# Mutating a helical minibinder against a JAB domain protein

Our starting design is a 66-residue minibinder that lays two helices against a JAB domain-containing protein from an unclassified Candidatus Micrarchaeota archaeon.

Target: MVIRIRKRALLSALQGARETHPREFIALFDGEENNGETMLTDLVIPPLAQSTGRSASYVPWFLPATSTGLASFHSHPSASNKPSRGDLLHFGKTQRWHFIARYPYRVEDVAAYDSQGEKAGFEIV

Starting design: QEEEVTAEDIREVFRQFRRNVMRALREMRENPEKREELIPQLPLIFRIYVRLLVRMIEEAAEEEEQ

Co-folded model of the target and the binder:
Amino acid sequence: MVIRIRKRALLSALQGARETHPREFIALFDGEENNGETMLTDLVIPPLAQSTGRSASYVPWFLPATSTGLASFHSHPSASNKPSRGDLLHFGKTQRWHFIARYPYRVEDVAAYDSQGEKAGFEIV
Amino acid sequence: QEEEVTAEDIREVFRQFRRNVMRALREMRENPEKREELIPQLPLIFRIYVRLLVRMIEEAAEEEEQ
């Protein structure tokens, strides 16, 4: 199973994290899934996600009908991109893939996880 | 290797910018009671994409100086 993500979609998410720091930035990635391969192409900013101040684990019921929402994204204002216990409880109930970026939100600060909280690899395209 | 900024990269960023602005505006139209809470999202979307575009221009300039 291979995750690919468009460079500008990922950079958009990281910029969102910087603009909202030290609050968590919450978003989704759209894309396609074909033959076990996932391609994430667009950042989706759910309309109400930032207004609550809540963690990304609260976001999934906001998914627009016209969006695939294949992966979640949220930021940690700390130096850790490991999922919290709250993150793990919601990973199994929402998207297939979950991206977390830690401060200061560089590309190397991003980690991806499957729905079980196991680290997944991804390729920037 | 895809580190060079292209016209297609810029068009892609504008396309995503437009989509997110329109999504927010549609939500405000469909949920008038939530407009106050949704309005601050527009400046955030603008800051994200304007700063991304500025950074792309800066990266292109640095590459030419190499």

The binder's first helix follows a target strand, with Gln16 and Asn20 hydrogen bonding to its backbone. The second lies against the target helix that carries Ser12, Gln15 and Glu19. Near the turn between them, the binder meets a target loop at Pro47 and Leu48.

Every structure and binding outcome here is a computer prediction, not a measurement. Each mutant is built on, and compared with, the working design, meaning the best so far. Mutations are always in the binder.

## Asp9→Ser and Glu37→Arg

Q: What's the binding verdict on this pair?

A: No real change is predicted. Ser9 gives up the salt bridge to target Arg8, while binder Glu12 finds one with target Arg6, perhaps compensating. Arg37 only grazes the target, as the glutamate did. We stay with the starting design.

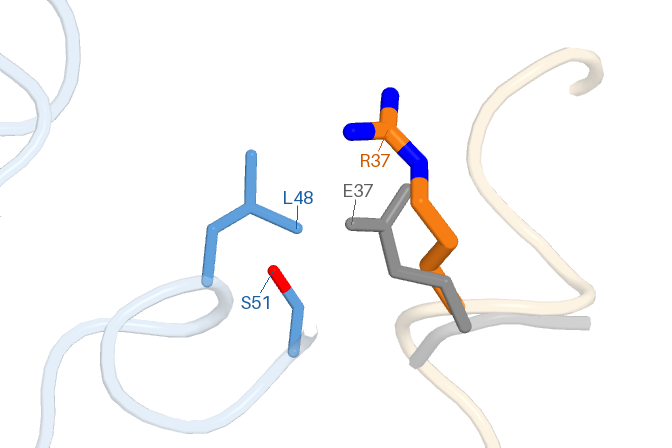
Glu37→Arg near target Leu48 and Ser51, with the old side chain gray, the new one orange and target residues blue. These views use one predicted model apiece and draw its polar contacts as dashes; a bond that most other predictions lack is treated as absent in the text.

## Gln41→Asn and Ile48→Val

Q: What do these do to predicted binding?

A: Nothing. Asn41 still rests on target Pro47 but loses a backbone hydrogen bond. Ile48 sat against target Ser12, Gln15, Gly16 and Phe25; the shorter valine meets Gln15 and Glu19. Staying branched and hydrophobic may be enough to hold level, but neither mutation is kept.

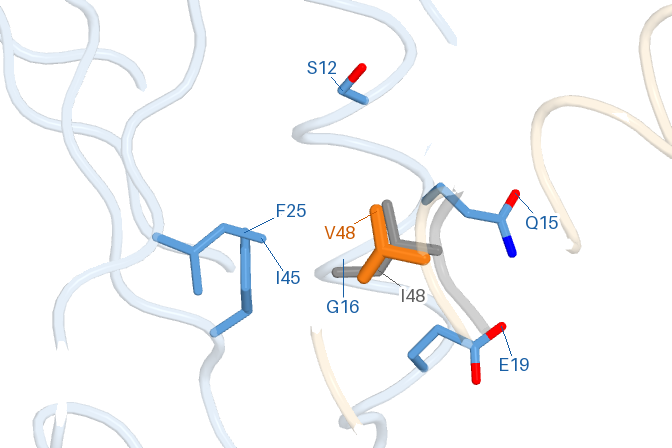
Ile48→Val among target Ser12, Gln15, Gly16, Glu19 and Phe25.

## Arg23→Lys and Met56→Tyr

Q: Does this mutant improve or worsen binding?

A: It worsens it, in the model. Lys23 keeps the arginine's contact with target Val44 but lets go of Pro47. Met56 leaned on target Arg8, whereas the stiffer tyrosine only skims Arg8 and Leu11. Either loss could be responsible, and both mutations are dropped.

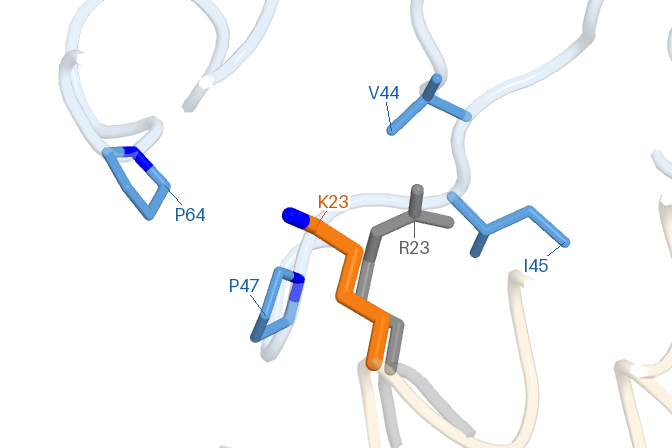
Arg23→Lys beside target Val44 and Pro47.

## Glu27→Ala and Met56→Thr

Q: Do these cost us anything in binding?

A: No, predicted binding improves. Ala27 still touches target Pro47, and Thr56 still touches target Arg8, while binder Arg51 loses some packing against target Glu19. The contacts don't explain the gain, though shorter side chains have less freedom to lose on binding. Both mutations enter the working design.

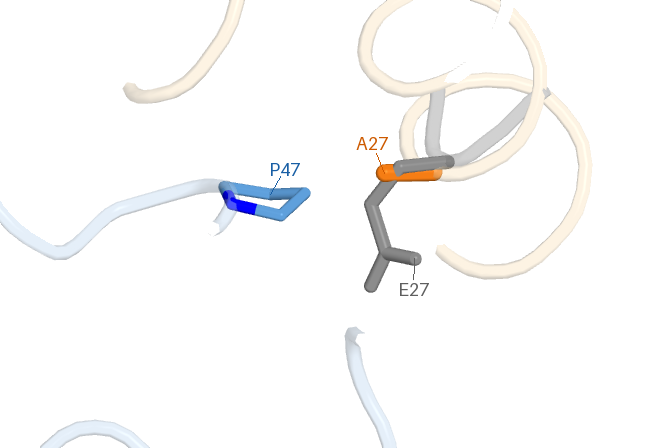
Glu27→Ala next to target Pro47.

## Asn20→Phe and Arg23→Trp

Q: Which way does binding move here?

A: Sharply downward, by prediction. Trp23 spreads further than the arginine over target residues 44 to 47 and 62 to 64. But Phe20 cannot make the asparagine's hydrogen bonds to the backbone of target Leu43 and Ile45, and binder Ile48 and Tyr49 leave target Ser12. The added bulk may unseat the binder, so we discard the pair.

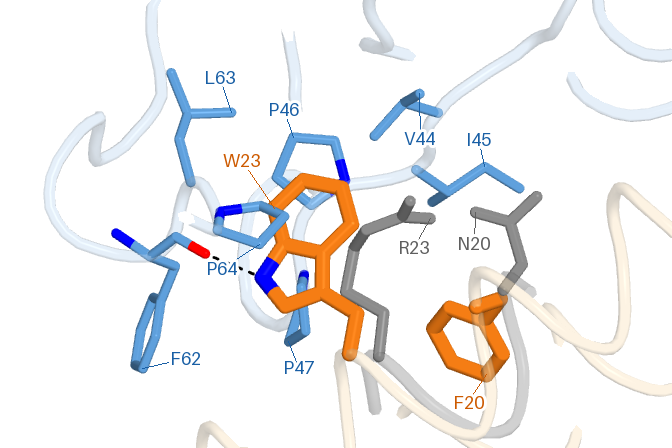
Asn20→Phe and Arg23→Trp by target Val44, Ile45, Pro47 and Phe62.

## Ile48→Ser and Glu59→Leu

Q: Keep or toss, binding-wise?

A: Toss; predicted binding is far worse. The model cannot place this mutant reliably, so we can only reason from what was removed. Small, polar serine probably leaves the patch around target Gly16 and Phe25 poorly covered. Leucine cannot form the salt bridge that Glu59 makes with target Arg8 in the working design.

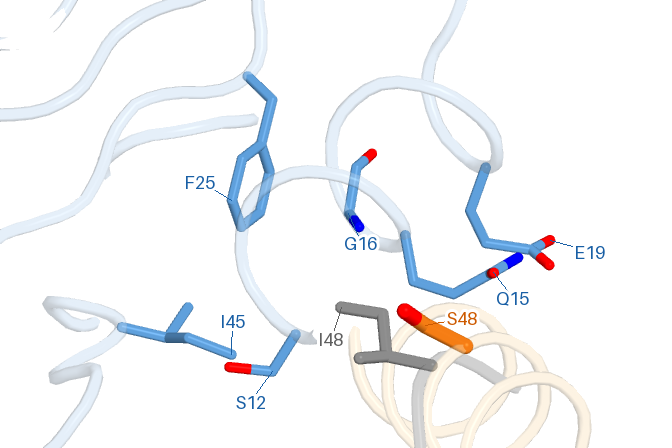
Ile48→Ser laid onto the earlier design's pose, near target Ser12, Gly16 and Phe25.

## Glu3→Asp and Ile48→Lys

Q: What's the verdict on these two?

A: Much weaker predicted binding, and again no trustworthy placement. Glu3 had no lasting contact with the target, so suspicion falls on Lys48, which would bring a charge to where isoleucine nestled against target Gly16 and Phe25. Neither is carried forward.

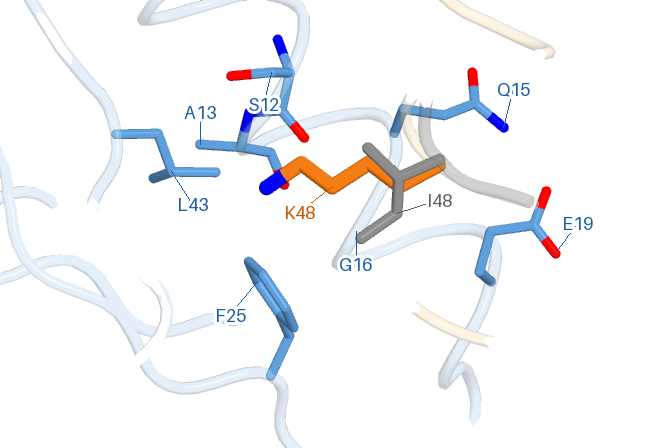
Ile48→Lys laid onto the earlier design's pose, near target Gly16, Glu19 and Phe25.

## Gln16→His and Leu52→Phe

Q: What verdict sums up the predicted effect?

A: Decline. His16 keeps the hydrogen bond to the backbone of target Thr41 and adds one to Asp42, but loses the one to Leu43. Phe52 extends the leucine's reach from target Leu11 and Ser12 to Arg8 and Gln15. Meanwhile binder Ile48 slips off target Ser12, suggesting that the rings crowd the interface. We keep neither.

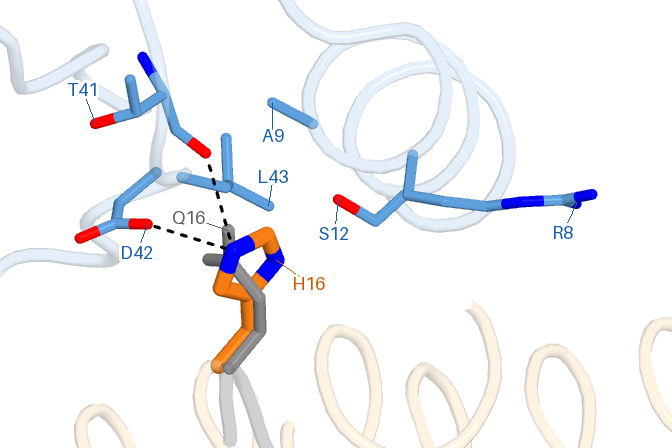
Gln16→His beside target Ala9, Thr41, Asp42 and Leu43.

## Asp9→Asn and Gln41→Asn

Q: Is binding better or worse with two new asparagines?

A: Neither; the prediction looks neutral. Asn9 settles against target Arg8, which the aspartate only brushes in the working design. Asn41 moves the glutamine's backbone hydrogen bond from target Leu48 to Pro47. These look like even trades, and the working design stands.

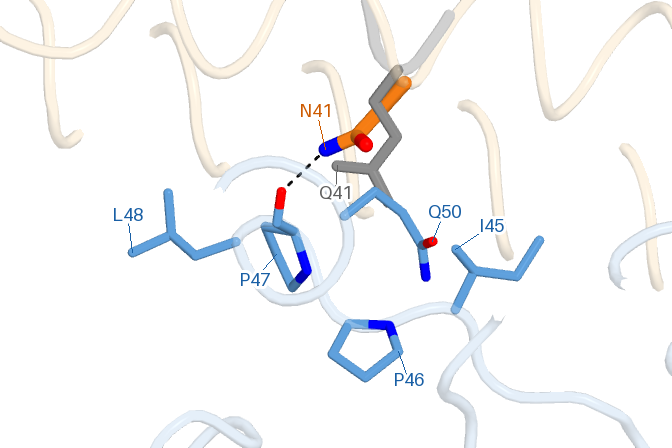
Gln41→Asn at target Pro47 and Leu48.

## Glu37→Trp and Thr56→Trp

Q: Is there a binding price for two tryptophans?

A: Yes, a large predicted loss. Trp37 reaches target Gln50, where the glutamate only grazed Leu48, and Trp56 meets target Arg8 just as threonine did. The contacts show no clear cause, although both large residues tried at 56 now belong to losing mutants. This pair goes too.

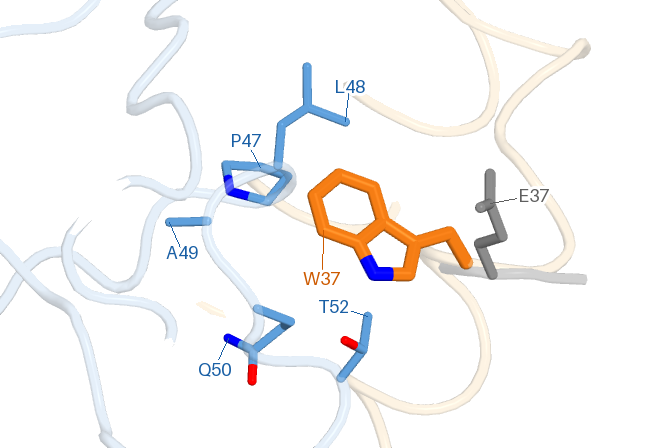
Glu37→Trp near target Leu48 and Gln50.

## Lys34→Phe and Glu59→Pro

Q: In which direction does binding go?

A: Downward, says the model. Phe34, in the binder's loop, lies against target Leu48 and Trp61, where lysine made scant contact. Pro59, however, loses the salt bridge to target Arg8, and proline tends to disrupt helices. Binder Ile48 also leaves target Ser12. These losses may outweigh the new packing, and we pass on both.

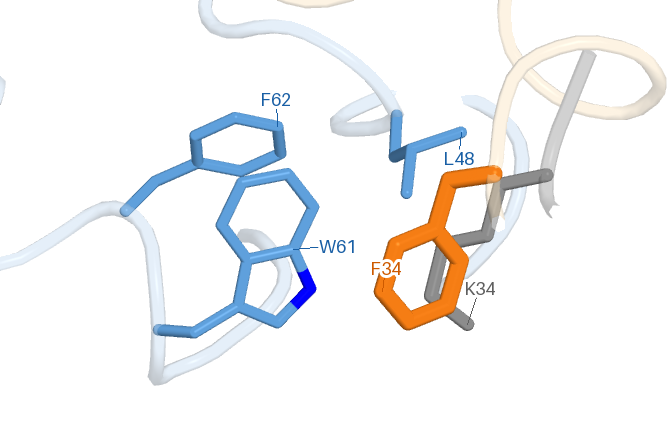
Lys34→Phe beside target Leu48 and Trp61.

## Glu37→Leu and Ile48→Phe

Q: Do we keep this mutant or toss it?

A: Toss; predicted binding falls steeply. Leu37 trades a glancing touch on target Leu48 for contact with Trp61. Phe48 keeps target Gly16 and Phe25 but swaps Ser12 and Gln15 for Leu43 and Ile45. The binder's first helix loses its hold on target Pro47 and a backbone hydrogen bond to Leu43, as though the larger ring shifts the whole binder.

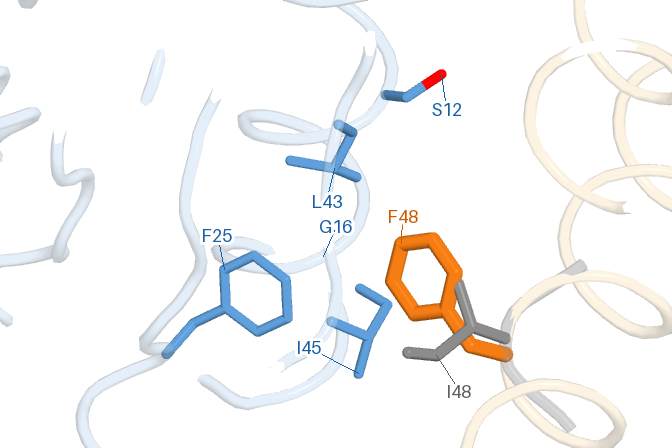
Ile48→Phe near target Gly16, Phe25, Leu43 and Ile45, with the old binder laid onto the new pose.

## Val5→Pro and Glu37→Lys

Q: What's the binding verdict this time?

A: Essentially unchanged in the prediction. Pro5 loses only a faint contact with target Arg8, and Lys37 skims target Leu48 as glutamate did. Reversing the charge at 37 has now been tolerated twice, which fits a position at the rim. The working design stays as it is.

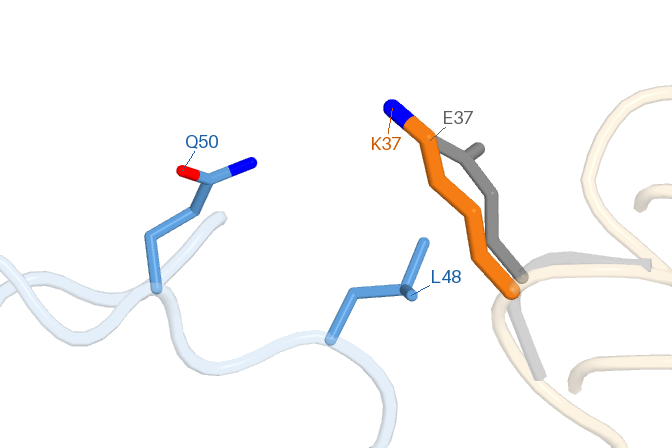
Glu37→Lys near target Leu48 and Gln50.

## Gln16→Met and Gln41→Asp

Q: How would you put the predicted consequence?

A: Improvement. Met16 gives up hydrogen bonds to the backbone of target Thr41 and Leu43, and instead fits against target Arg8, Ala9, Asp42 and Leu43. Binder Arg15 takes over the bond to Thr41, while Asp41 preserves the glutamine's bond to the backbone of target Leu48. Binder Asp9 and Tyr49 gain polar links to target Arg6 and Ser12, respectively.

Flexible, nonpolar methionine plausibly fills this spot better, but we can't separate its effect from the aspartate's. Both join the working design.

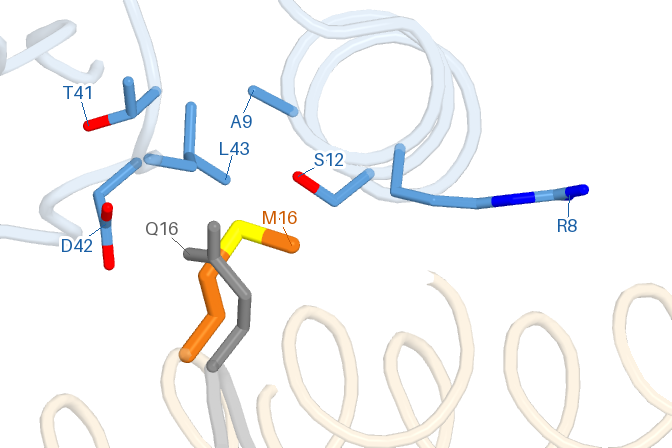
Gln16→Met among target Arg8, Ala9, Asp42 and Leu43.

## Arg23→Leu and Asn31→Gln

Q: Do these help or hurt binding?

A: Neither, as modelled. Leu23 exchanges target Val44 for Pro64 and, unlike the earlier lysine, stays on Pro47. Gln31 lies against target Trp61 and Phe62, where asparagine hardly reached. Elsewhere, a salt bridge to target Asp30 appears and one to Arg8 disappears. The changes seem to cancel, so we adopt neither.

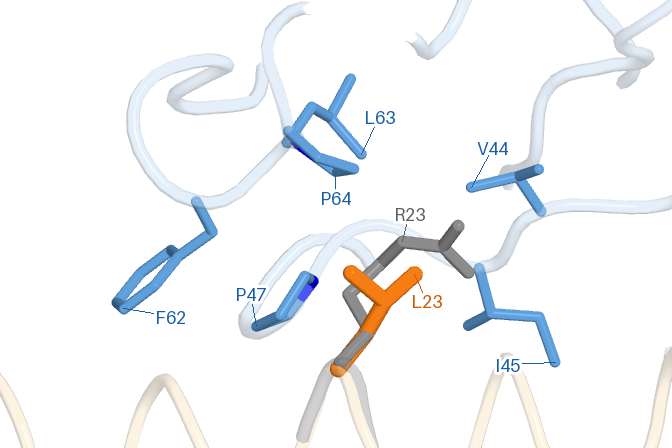
Arg23→Leu near target Val44, Pro47 and Pro64.

## Asp9→His and Phe46→Ile

Q: Does this pair cost any binding?

A: No, predicted binding holds. His9 replaces salt bridges to target Arg6 and Arg8 with a hydrogen bond to Arg8, and position 46 makes no regular target contact either way. Once more, the charge at 9 looks dispensable. With no gain, the working design remains.

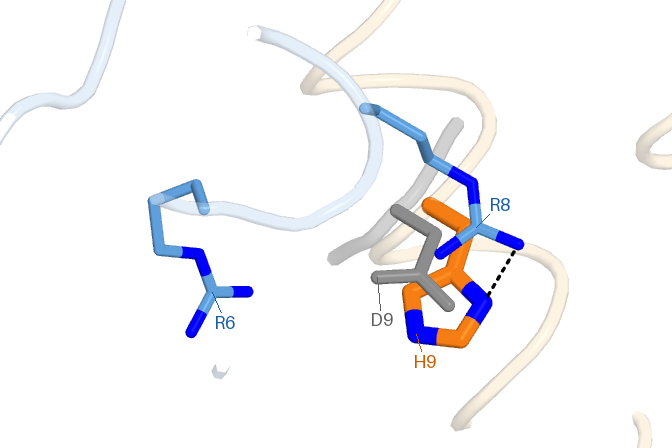
Asp9→His beside target Arg6 and Arg8.

## The final design

The best design overall carries Gln16→Met, Glu27→Ala, Gln41→Asp and Met56→Thr. It is predicted to bind far better than the start, and the model is confident in its interface.

Final design: QEEEVTAEDIREVFRMFRRNVMRALRAMRENPEKREELIPDLPLIFRIYVRLLVRTIEEAAEEEEQ

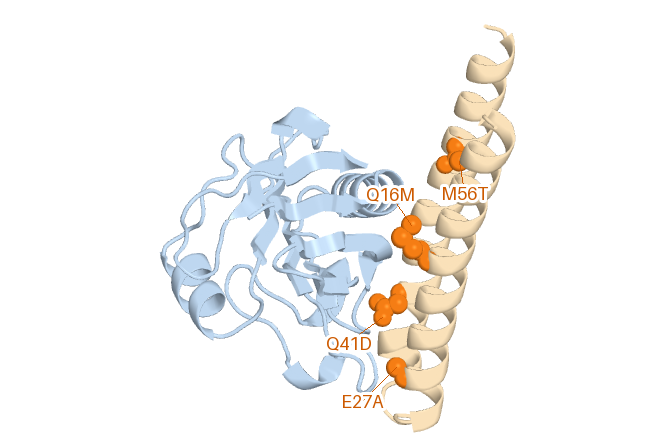
The final complex, with the target pale blue, the binder pale orange and side chains that differ from the start as orange spheres.

## What this target wants

The mutations came in pairs, so lessons about single positions are inferences. The clearest is that the predictions favor a medium, branched hydrophobe at binder position 48, over target Gly16 and Phe25. Isoleucine fits and valine is tolerated, while mutants with serine, lysine or phenylalanine fare far worse. Nearby, the best design retains Leu52 against target Leu11, with Arg47 and Arg51 paired to target Glu19.

Along the target strand, the predictions favor methionine at binder position 16 and the backbone hydrogen bonds of Asn20. At the target's Pro47 loop, they favor arginine or leucine at binder 23, little alanine at 27 and a short hydrogen-bonding side chain at 41. Around target Lys7 and Arg8, they favor compact threonine at binder 56 and a salt-bridging glutamate at 59. Binder position 9 accepts several polar residues, and 37 takes either charge, though both mutants with a hydrophobe there do badly.

Above all, the predictions argue against adding bulk just to touch more of the target. Every mutant that introduced phenylalanine, tyrosine or tryptophan is predicted to bind worse, even when the ring found new partners.